# Editing a nanobody against a VOC domain-containing protein

The target is a VOC domain-containing protein from Microbacteriaceae, and the sequence shown may be just one domain of it.

Target sequence: MITGIHTIVYSDDPEATRAYFRDVIGWEFIETSPGWLIFATGPSEGGVHPRTWPGQETPYEQRHELSFFCDDLDATLAELRANGAVIDEEVWQREYGRGLSIPVPGIGRVMLYEPSYEPAWEGAARR

Starting nanobody (VHH) sequence: DVQLVESGGGLVQAGGSLRVSCAASGRSVDRFDMGWFRQAPGKEREFVAAINRDDGSTYYADSVKGRFTISRDSAKNTVYLQMNSLKPEDTAVYYCAASLGGSFYSLVDPSEKDYWGQGTQVTVSS

Backbone model:
């Protein structure tokens, strides 16, 4: 039985990225060999989008995108900043939630959002 | 407060060229995925072109690829759409739009745009 997703981010500065995940985001982790951390990121969701859009038939080159989500965006931003994050990005509102792009050392900007929908693992469990 | 103001529309003969501009205020255009959309009478608004905020890569609708070029000038806080080899089918109101980003859809999907201009009319006569 497939029980989860293991994702890998490729970084221009892996040590800085690991430190951000550990110290700013605050994920727990295990160390499988010296310097190799596997982070406990909590439950996850997966979505599937087409690689094209009406009028844009050239396929989007990437087949995977990463985003973070949270229960309370304002509280999460306060915590990230208290842990040393410098975030000078504006919060947007869309049908699927509130969010922004946050800079993460070594991997560029990552979307962080508070969904307006019930998380998939909670909705599925109640069926 | 972010405002987008398009200019440079007008009447042009088929085969001609025109450049429309989108002047931004309130924030730098470098903070957005910038795009152009158009709406012909009786049709839905459609994607024309976009430029990615981070790496400057450009995307074009199939109907304009090879004829239109999007660019940005950070010093003037302005985005341009150079339209060459114009056809009567290019007749539309052209809208500038800005997205705070996040995904591929922030480039191409009108529902992912956070700010819109009021539009500029481009008319191509046969």
């Amino acid at each position: 039985m497939i029980t989860g997703i293991h994702t890998i981010v490729y970084s221009d500065d892996p040590e800085a990225t690991r430190a951000y995940f550990r110290d700013v985001i605050g994920w727990e982790f295990i160390e499988t060999s010296p310097g190799w951390l596997i982070f406990a990121t909590g439950p996850s969701e997966g979505g599937v989008h087409p690689r094209t859009w009406p009028g844009q038939e050239t396929p989007y080159e990437q087949r995977h995108e990463l985003s973070f989500f949270c229960d309370d965006l304002d509280a999460t931003l306060a915590e990230l900043r208290a842990n040393g994050a410098v975030i000078d990005e504006e919060v947007w509102q869309r049908e699927y939630g509130r969010g922004l792009s946050i800079p993460v050392p070594g991997i560029g900007r990552v979307m962080l959002y508070e969904p307006s929908y019930e998380p998939a693992w909670e909705g599925a469990a109640r069926r | 407060d972010v405002q987008l103001v398009e200019s440079g529309g007008g009447l042009v003969q088929a085969g001609g060229s025109l450049r429309v501009s989108c002047a931004a205020s309130g924030r730098s255009v470098d903070r957005f995925d910038m795009g152009w959309f158009r709406q012909a009478p009786g049709k839905e608004r459609e994607f024309v072109a976009a430029i990615n905020r981070d790496d400057g890569s450009t995307y074009y609708a199939d109907s304009v690829k090879g004829r239109f070029t999007i660019s940005r000038d950070s010093a003037k806080n302005t985005v341009y759409l150079q339209m060459n080899s114009l056809k009567p089918e290019d007749t539309a109101v052209y809208y500038c739009a800005a997205s705070l980003g996040g995904s591929f859809y922030s480039l191409v999907d009108p529902s992912e745009k956070d700010y819109w201009g009021q539009g500029t009319q481009v008319t191509v006569s046969s």

Numbering runs sequentially along each chain and follows no antibody scheme. Every structure and binding outcome here is a computed prediction, and nothing has been measured.

The target's site has two neighboring parts. In one, a largely acidic loop (D88, E89, E90, V91) leads into strands bearing W92, R94, S101, R109 and M111, with Y96 in a connecting loop. In the other, a loop presents H49, P50, R51, T52, W53, G55, Q56, E57, T58 and Y60, with E65 further along.

The nanobody's CDR1 loop faces the acidic residues, CDR2 meets target E89 and R109, and CDR3 spans both parts. Its framework residues F47, D62 and K65 lie along target G55 to T58. Each step makes an edit to the template, meaning the best design so far, and is judged against it.

## Step 1: L100R

Binder L100, in CDR3, rests against target E90 and W92. The edit replaces its hydrocarbon side chain with a longer, positively charged one.

If L100R is introduced, the predicted verdict for binding is severe impairment. The variant has no reliable modelled placement, so its contacts cannot be read. Arginine might seem a natural partner for target E90, but this spot probably depends on compact, nonpolar packing against W92. The template keeps L100.

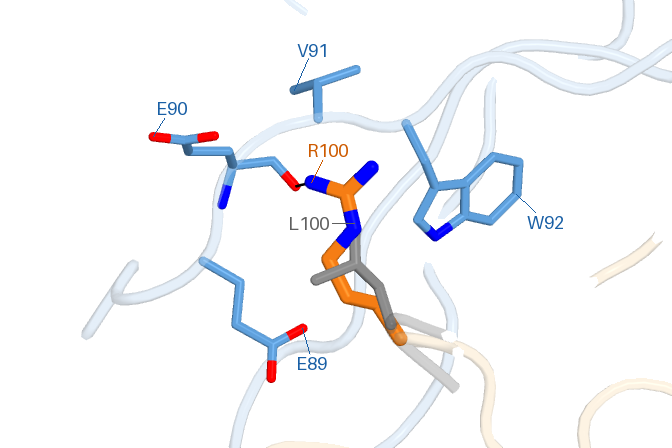
Binder edit L100R beside target E89, E90, V91 and W92, with the old side chain gray, the new one orange and target residues blue. Each close-up shows one of several predicted models, with close polar atoms joined by dashes; a bond that most other predictions lack is treated as absent in the text.

## Step 2: D114L

Binder D114, late in CDR3, forms a salt bridge with target R94. Leucine has a similar branched shape but no charge.

If D114L is engineered into this binder, the target is expected to find it a far looser partner. No dependable arrangement of the complex emerges. The likely cause is the loss of the charge pair, which leucine cannot replace. D114 stays.

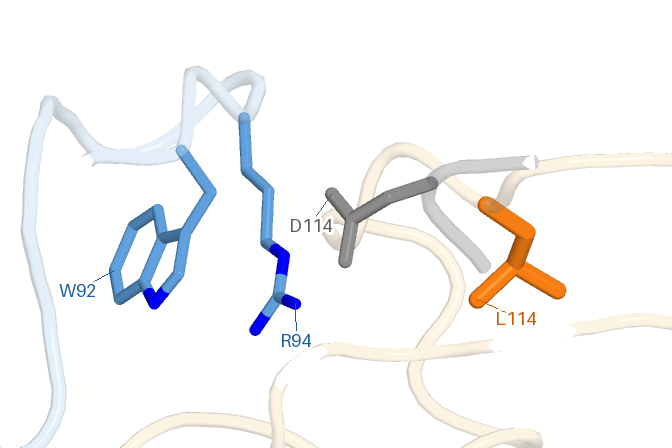
Binder edit D114L, with the variant laid onto the earlier design's pose, near target W92 and R94.

## Step 3: K113I

Binder K113, in CDR3, makes no consistent contact with the target. Isoleucine removes its charge and adds a branch close to the backbone.

With K113I applied, predicted binding to the target is reduced. I113 has no lasting contact either, but binder F47 loses its packing with target Q56, binder D54 its salt bridge with target R109, and binder L100 its packing with target E90. Direct contacts do not explain this result, and the edit may act through the shape of CDR3. The template is unchanged.

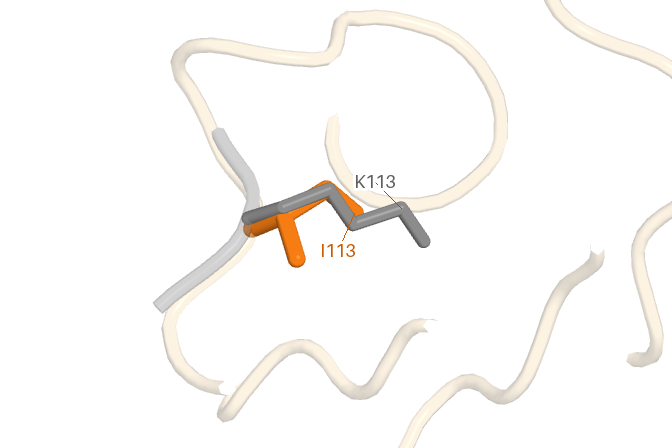
Binder edit K113I, with no target residue close enough to draw.

## Step 4: Y105W

Binder Y105, in CDR3, lies against target H49 and W53 and hydrogen-bonds to the backbone of target P50. Tryptophan offers a larger ring system, with an NH group and no hydroxyl.

If Y105W is introduced, the computed verdict is improved binding. W105 still packs with target H49 and W53, and its hydrogen bond now goes to H49. The backbone of binder G102 gains a hydrogen bond to target S101. In exchange, binder F47 leaves target Q56, and target W53 loses its packing with binder D109 and its hydrogen bond to the backbone of binder V108.

The broader ring probably fits this aromatic patch well enough to outweigh those losses. Y105W is carried into the template.

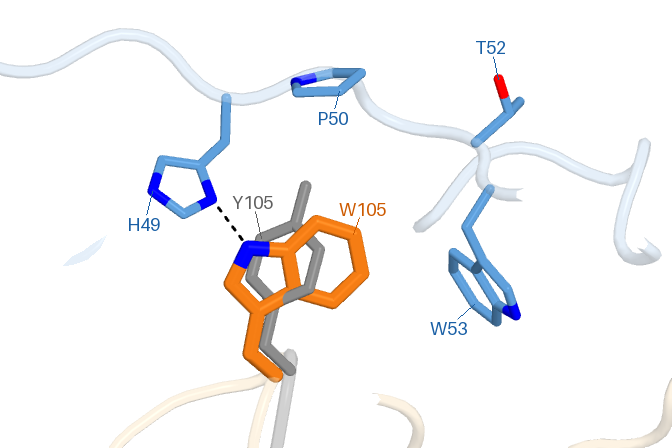
Binder edit Y105W among target H49, P50, T52 and W53.

## Step 5: V29I

Binder V29, in CDR1, has no regular partner on the target. Isoleucine enlarges it by one carbon.

With V29I built in, the target is predicted to find the binder an essentially unchanged partner. I29 also makes no sustained contact, so this small edit seems to matter little to the interface. The template retains V29.

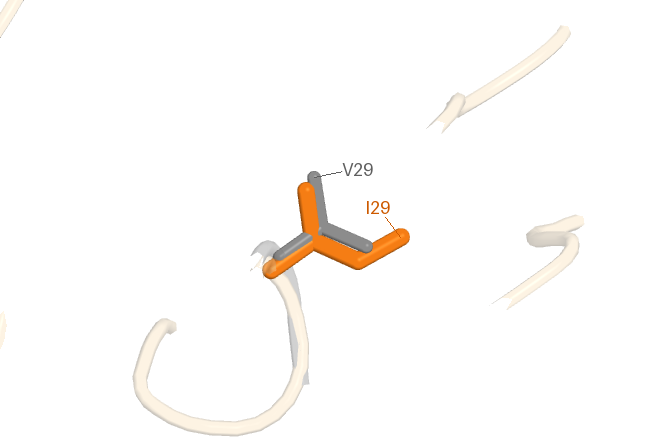
Binder edit V29I, with no target residue near enough to be shown.

## Step 6: R31G

Binder R31, in CDR1, forms a salt bridge with target D88 and a hydrogen bond to its backbone. Glycine removes the side chain altogether.

With R31G applied, modelled binding is reduced. G31 does not hold on to the target, and binder W105 loses its hydrogen bond to target H49. Binder R27 gains a salt bridge with target E89, and binder D54 gains packing against target R109, but these apparently cannot make up for releasing D88. R31 stays.

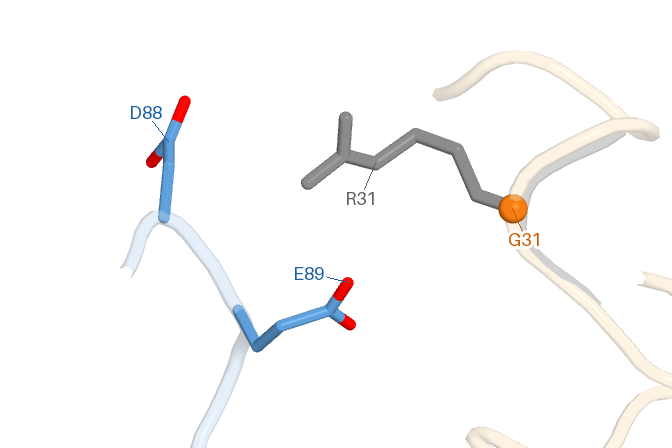
Binder edit R31G opposite target D88 and E89.

## Step 7: R31T

The same binder arginine, paired with target D88, now becomes threonine, which is short, neutral and able to hydrogen-bond.

If R31T is introduced, the prediction is a large impairment of binding. T31 finds no stable partner. Target R109 loses its packing with binder R53 and its salt bridge with binder D54, and binder L100 leaves target E90, although binder D62 gains a hydrogen bond to the backbone of target T58.

Threonine lacks the charge, and probably the reach, to engage target D88. The added disruption at R109 may explain why it fares worse than glycine. The edit is dropped.

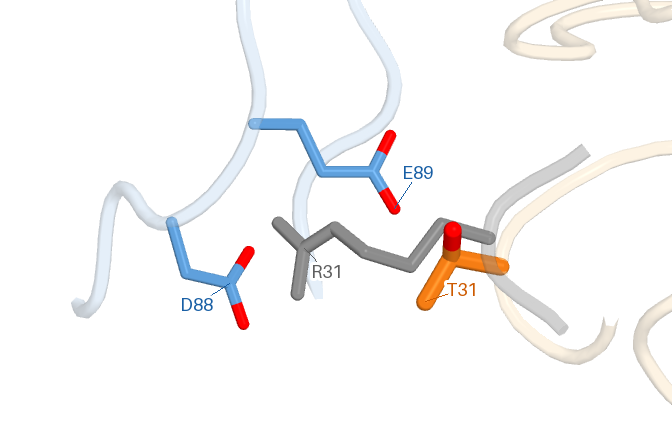
Binder edit R31T near target D88 and E89.

## Step 8: D114Q

Binder D114, the salt-bridge partner of target R94, becomes glutamine, which is polar, uncharged and a little longer.

If D114Q is engineered in, the target is expected to find a much looser partner. The model cannot place this variant with any certainty. Since both leucine and glutamine fare badly, the position probably needs the negative charge itself, perhaps also at aspartate's length. The template keeps D114.

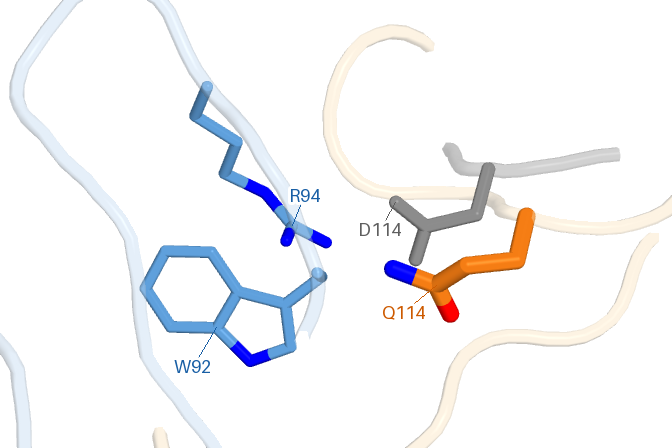
Binder edit D114Q beside target W92 and R94.

## Step 9: R31D

Binder R31 engages both the side chain and the backbone of target D88. Aspartate shortens the residue and reverses its charge.

With R31D applied, predicted binding is greatly reduced, and there is no trustworthy pose to inspect. An acid facing target D88 and E89 would likely be repelled. Together with glycine and threonine, this suggests that the acidic loop wants a long, positive side chain here. R31 remains.

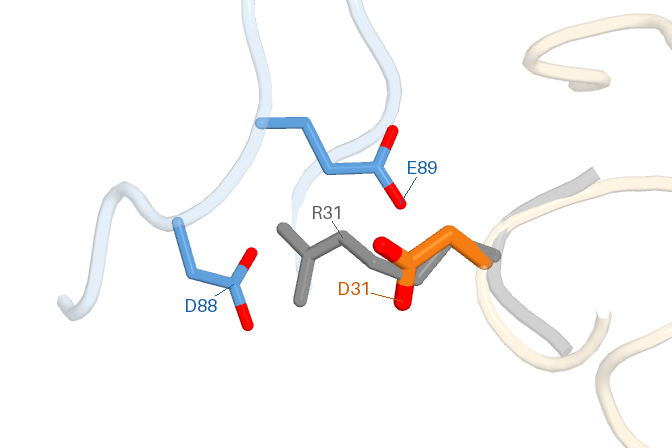
Binder edit R31D with target D88 and E89.

## Step 10: W105D

Binder W105 lies against target H49 and W53 and hydrogen-bonds to H49. Aspartate is a small, charged hydrogen-bond acceptor.

If W105D is introduced, the computed verdict for binding is severe impairment. The complex takes no well-defined form. Aspartate could in principle pair with histidine, but it lacks the flat surface that tyrosine and tryptophan share, which appears to be what this patch rewards. W105 stays.

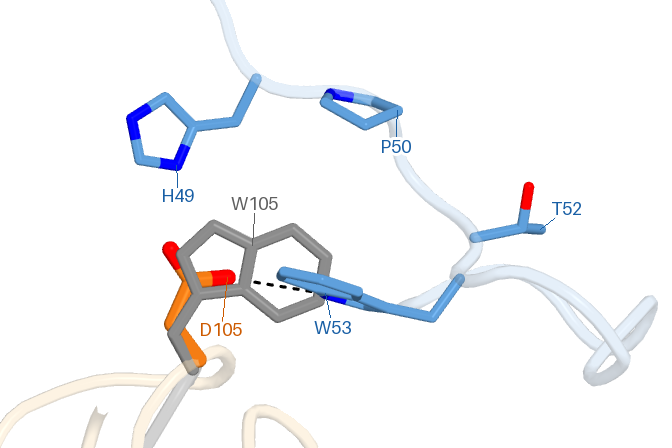
Binder edit W105D among target H49, P50, T52 and W53.

## Step 11: L100Y

Binder L100, in contact with target E90 and W92, now becomes tyrosine, a larger, aromatic residue.

Given L100Y, the target is predicted to find the binder a looser partner. Y100 still meets target W92 but no longer E90, and the backbone of binder G102 loses its hydrogen bond to target S101. Tyrosine costs less than arginine did, plausibly because it preserves some nonpolar packing, yet leucine's shape seems to fit better. The template is unchanged.

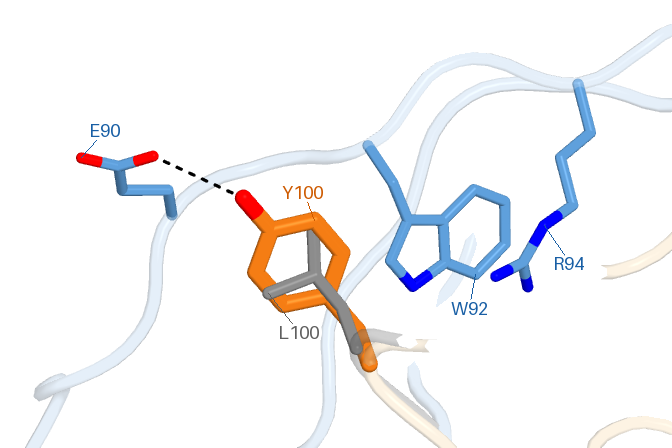
Binder edit L100Y near target E90, W92 and R94.

## Step 12: F104M

In the current template, binder F104 in CDR3 leans on target W53 and Y60. Methionine is also hydrophobic, but it is flexible and has no ring.

With F104M applied, computed binding is roughly maintained. M104 keeps the contact with target Y60 and loses that with W53. Its backbone hydrogen-bonds to target E65, as that of F104 does in the starting design. Nonpolar contact with Y60 may therefore be enough, with or without a ring. Absent a clear gain, F104 stays.

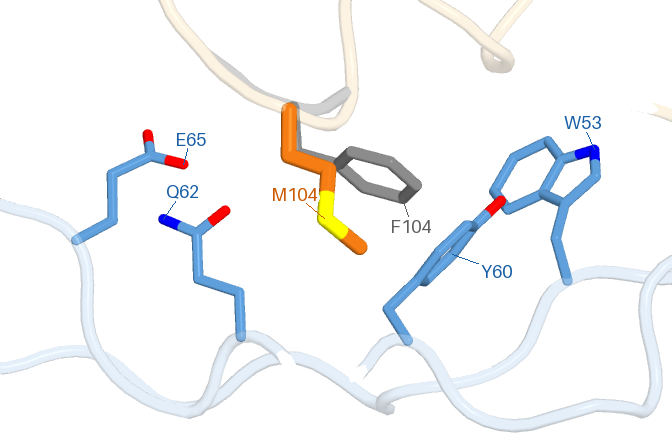
Binder edit F104M with target W53, Y60, Q62 and E65.

## Step 13: V108F

Binder V108, in CDR3, sits against target W53. Phenylalanine puts a bulky ring in place of this small, branched side chain.

If V108F is introduced, the predicted verdict for binding is improvement. F108 reaches both W53 and Q56 of the target. Binder W105 gains packing with target T52, and binder D109 returns to target W53. Meanwhile, binder F104 leaves target W53, and the backbone of binder G102 gives up its hydrogen bond to target S101.

The ring likely covers a part of the target loop that valine cannot reach. The template now carries Y105W+V108F.

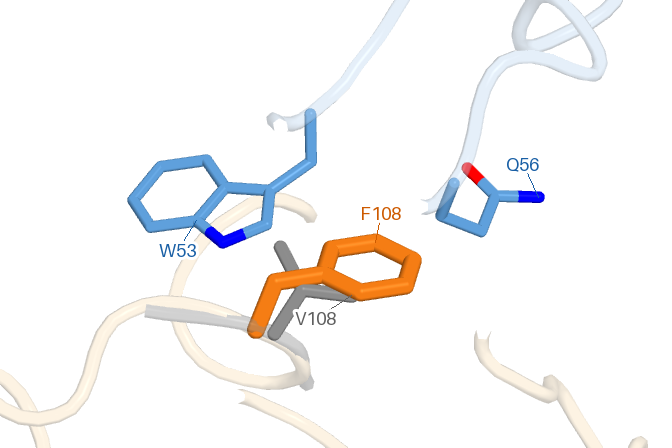
Binder edit V108F beside target W53 and Q56.

## Step 14: G102P

Binder G102, in CDR3, only grazes target R94, S101 and M111. Proline adds nonpolar surface and restricts the backbone.

If G102P is engineered into this binder, the target is expected to find it a far looser partner. P102 does pack against target W92 and M111, and binder E112 gains packing with target Y96. However, target R109 loses its salt bridge with binder D54 and its packing with binder R53, although the latter change also separates two positive charges.

Proline may force a bend in CDR3 that shifts CDR2 on the target, so new local contacts can come at a greater cost elsewhere. G102 stays.

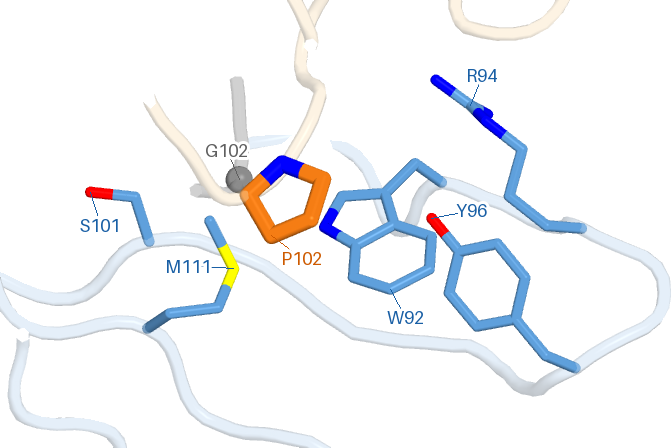
Binder edit G102P among target W92, R94, Y96, S101 and M111.

## Step 15: S103Q

Binder S103, in CDR3, makes only glancing contact with target E65 and M111. Glutamine extends a polar group further out.

With S103Q applied, predicted binding is about the same. Q103 settles against target E65 and M111 and hydrogen-bonds to target S67, while binder R27 gains packing with target E90. The contacts alone do not explain the lack of benefit; the cost of ordering glutamine and stripping away its water may offset them. The edit is not carried forward.

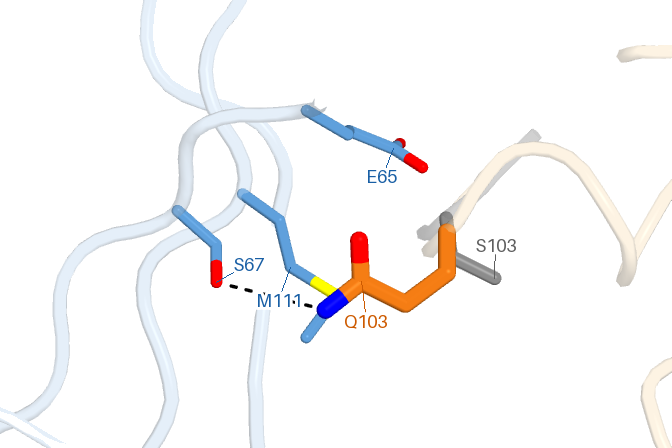
Binder edit S103Q near target E65, S67 and M111.

## The resulting design

The best design overall carries Y105W+V108F. It is predicted to bind far better than the starting nanobody, though its modelled interface is only moderately certain.

Final sequence: DVQLVESGGGLVQAGGSLRVSCAASGRSVDRFDMGWFRQAPGKEREFVAAINRDDGSTYYADSVKGRFTISRDSAKNTVYLQMNSLKPEDTAVYYCAASLGGSFWSLFDPSEKDYWGQGTQVTVSS

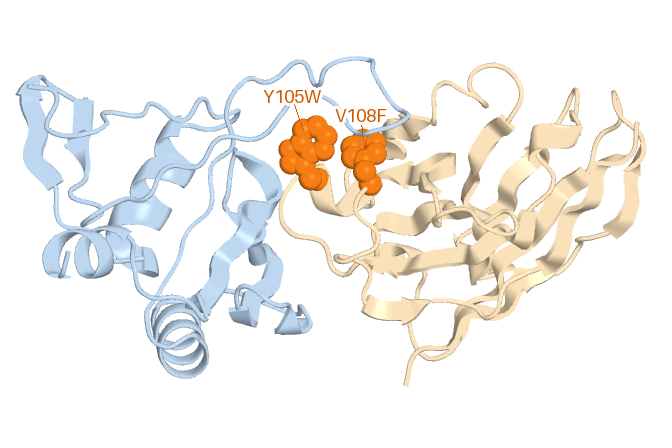
The whole final complex, with the target pale blue, the binder pale orange and the side chains of Y105W+V108F as orange spheres.

## What this target wants from a binder

The predictions favor large aromatic side chains against the target loop from H49 to Q56: tryptophan at binder position 105 and phenylalanine at 108. Binder position 104 accepts either phenylalanine or methionine against target Y60, whereas position 100 prefers leucine to tyrosine or arginine against target E90 and W92.

They also favor matched charges, with binder R31 facing target D88 and binder D114 facing target R94. Binder S99, G101 and E112 also engage R94, making it a hub of the modelled interface. Binder R27, R53 and D54 form salt bridges with target E90, E89 and R109 respectively, and the framework lines target G55 to T58, but no edit tests these supporting positions directly.

The predictions argue against removing or reversing the charge at binder position 31, neutralizing 114, or putting a small acid at 105. They also disfavor proline at binder position 102, despite its extra packing, and isoleucine at 113, even though that position has no consistent contact with the target.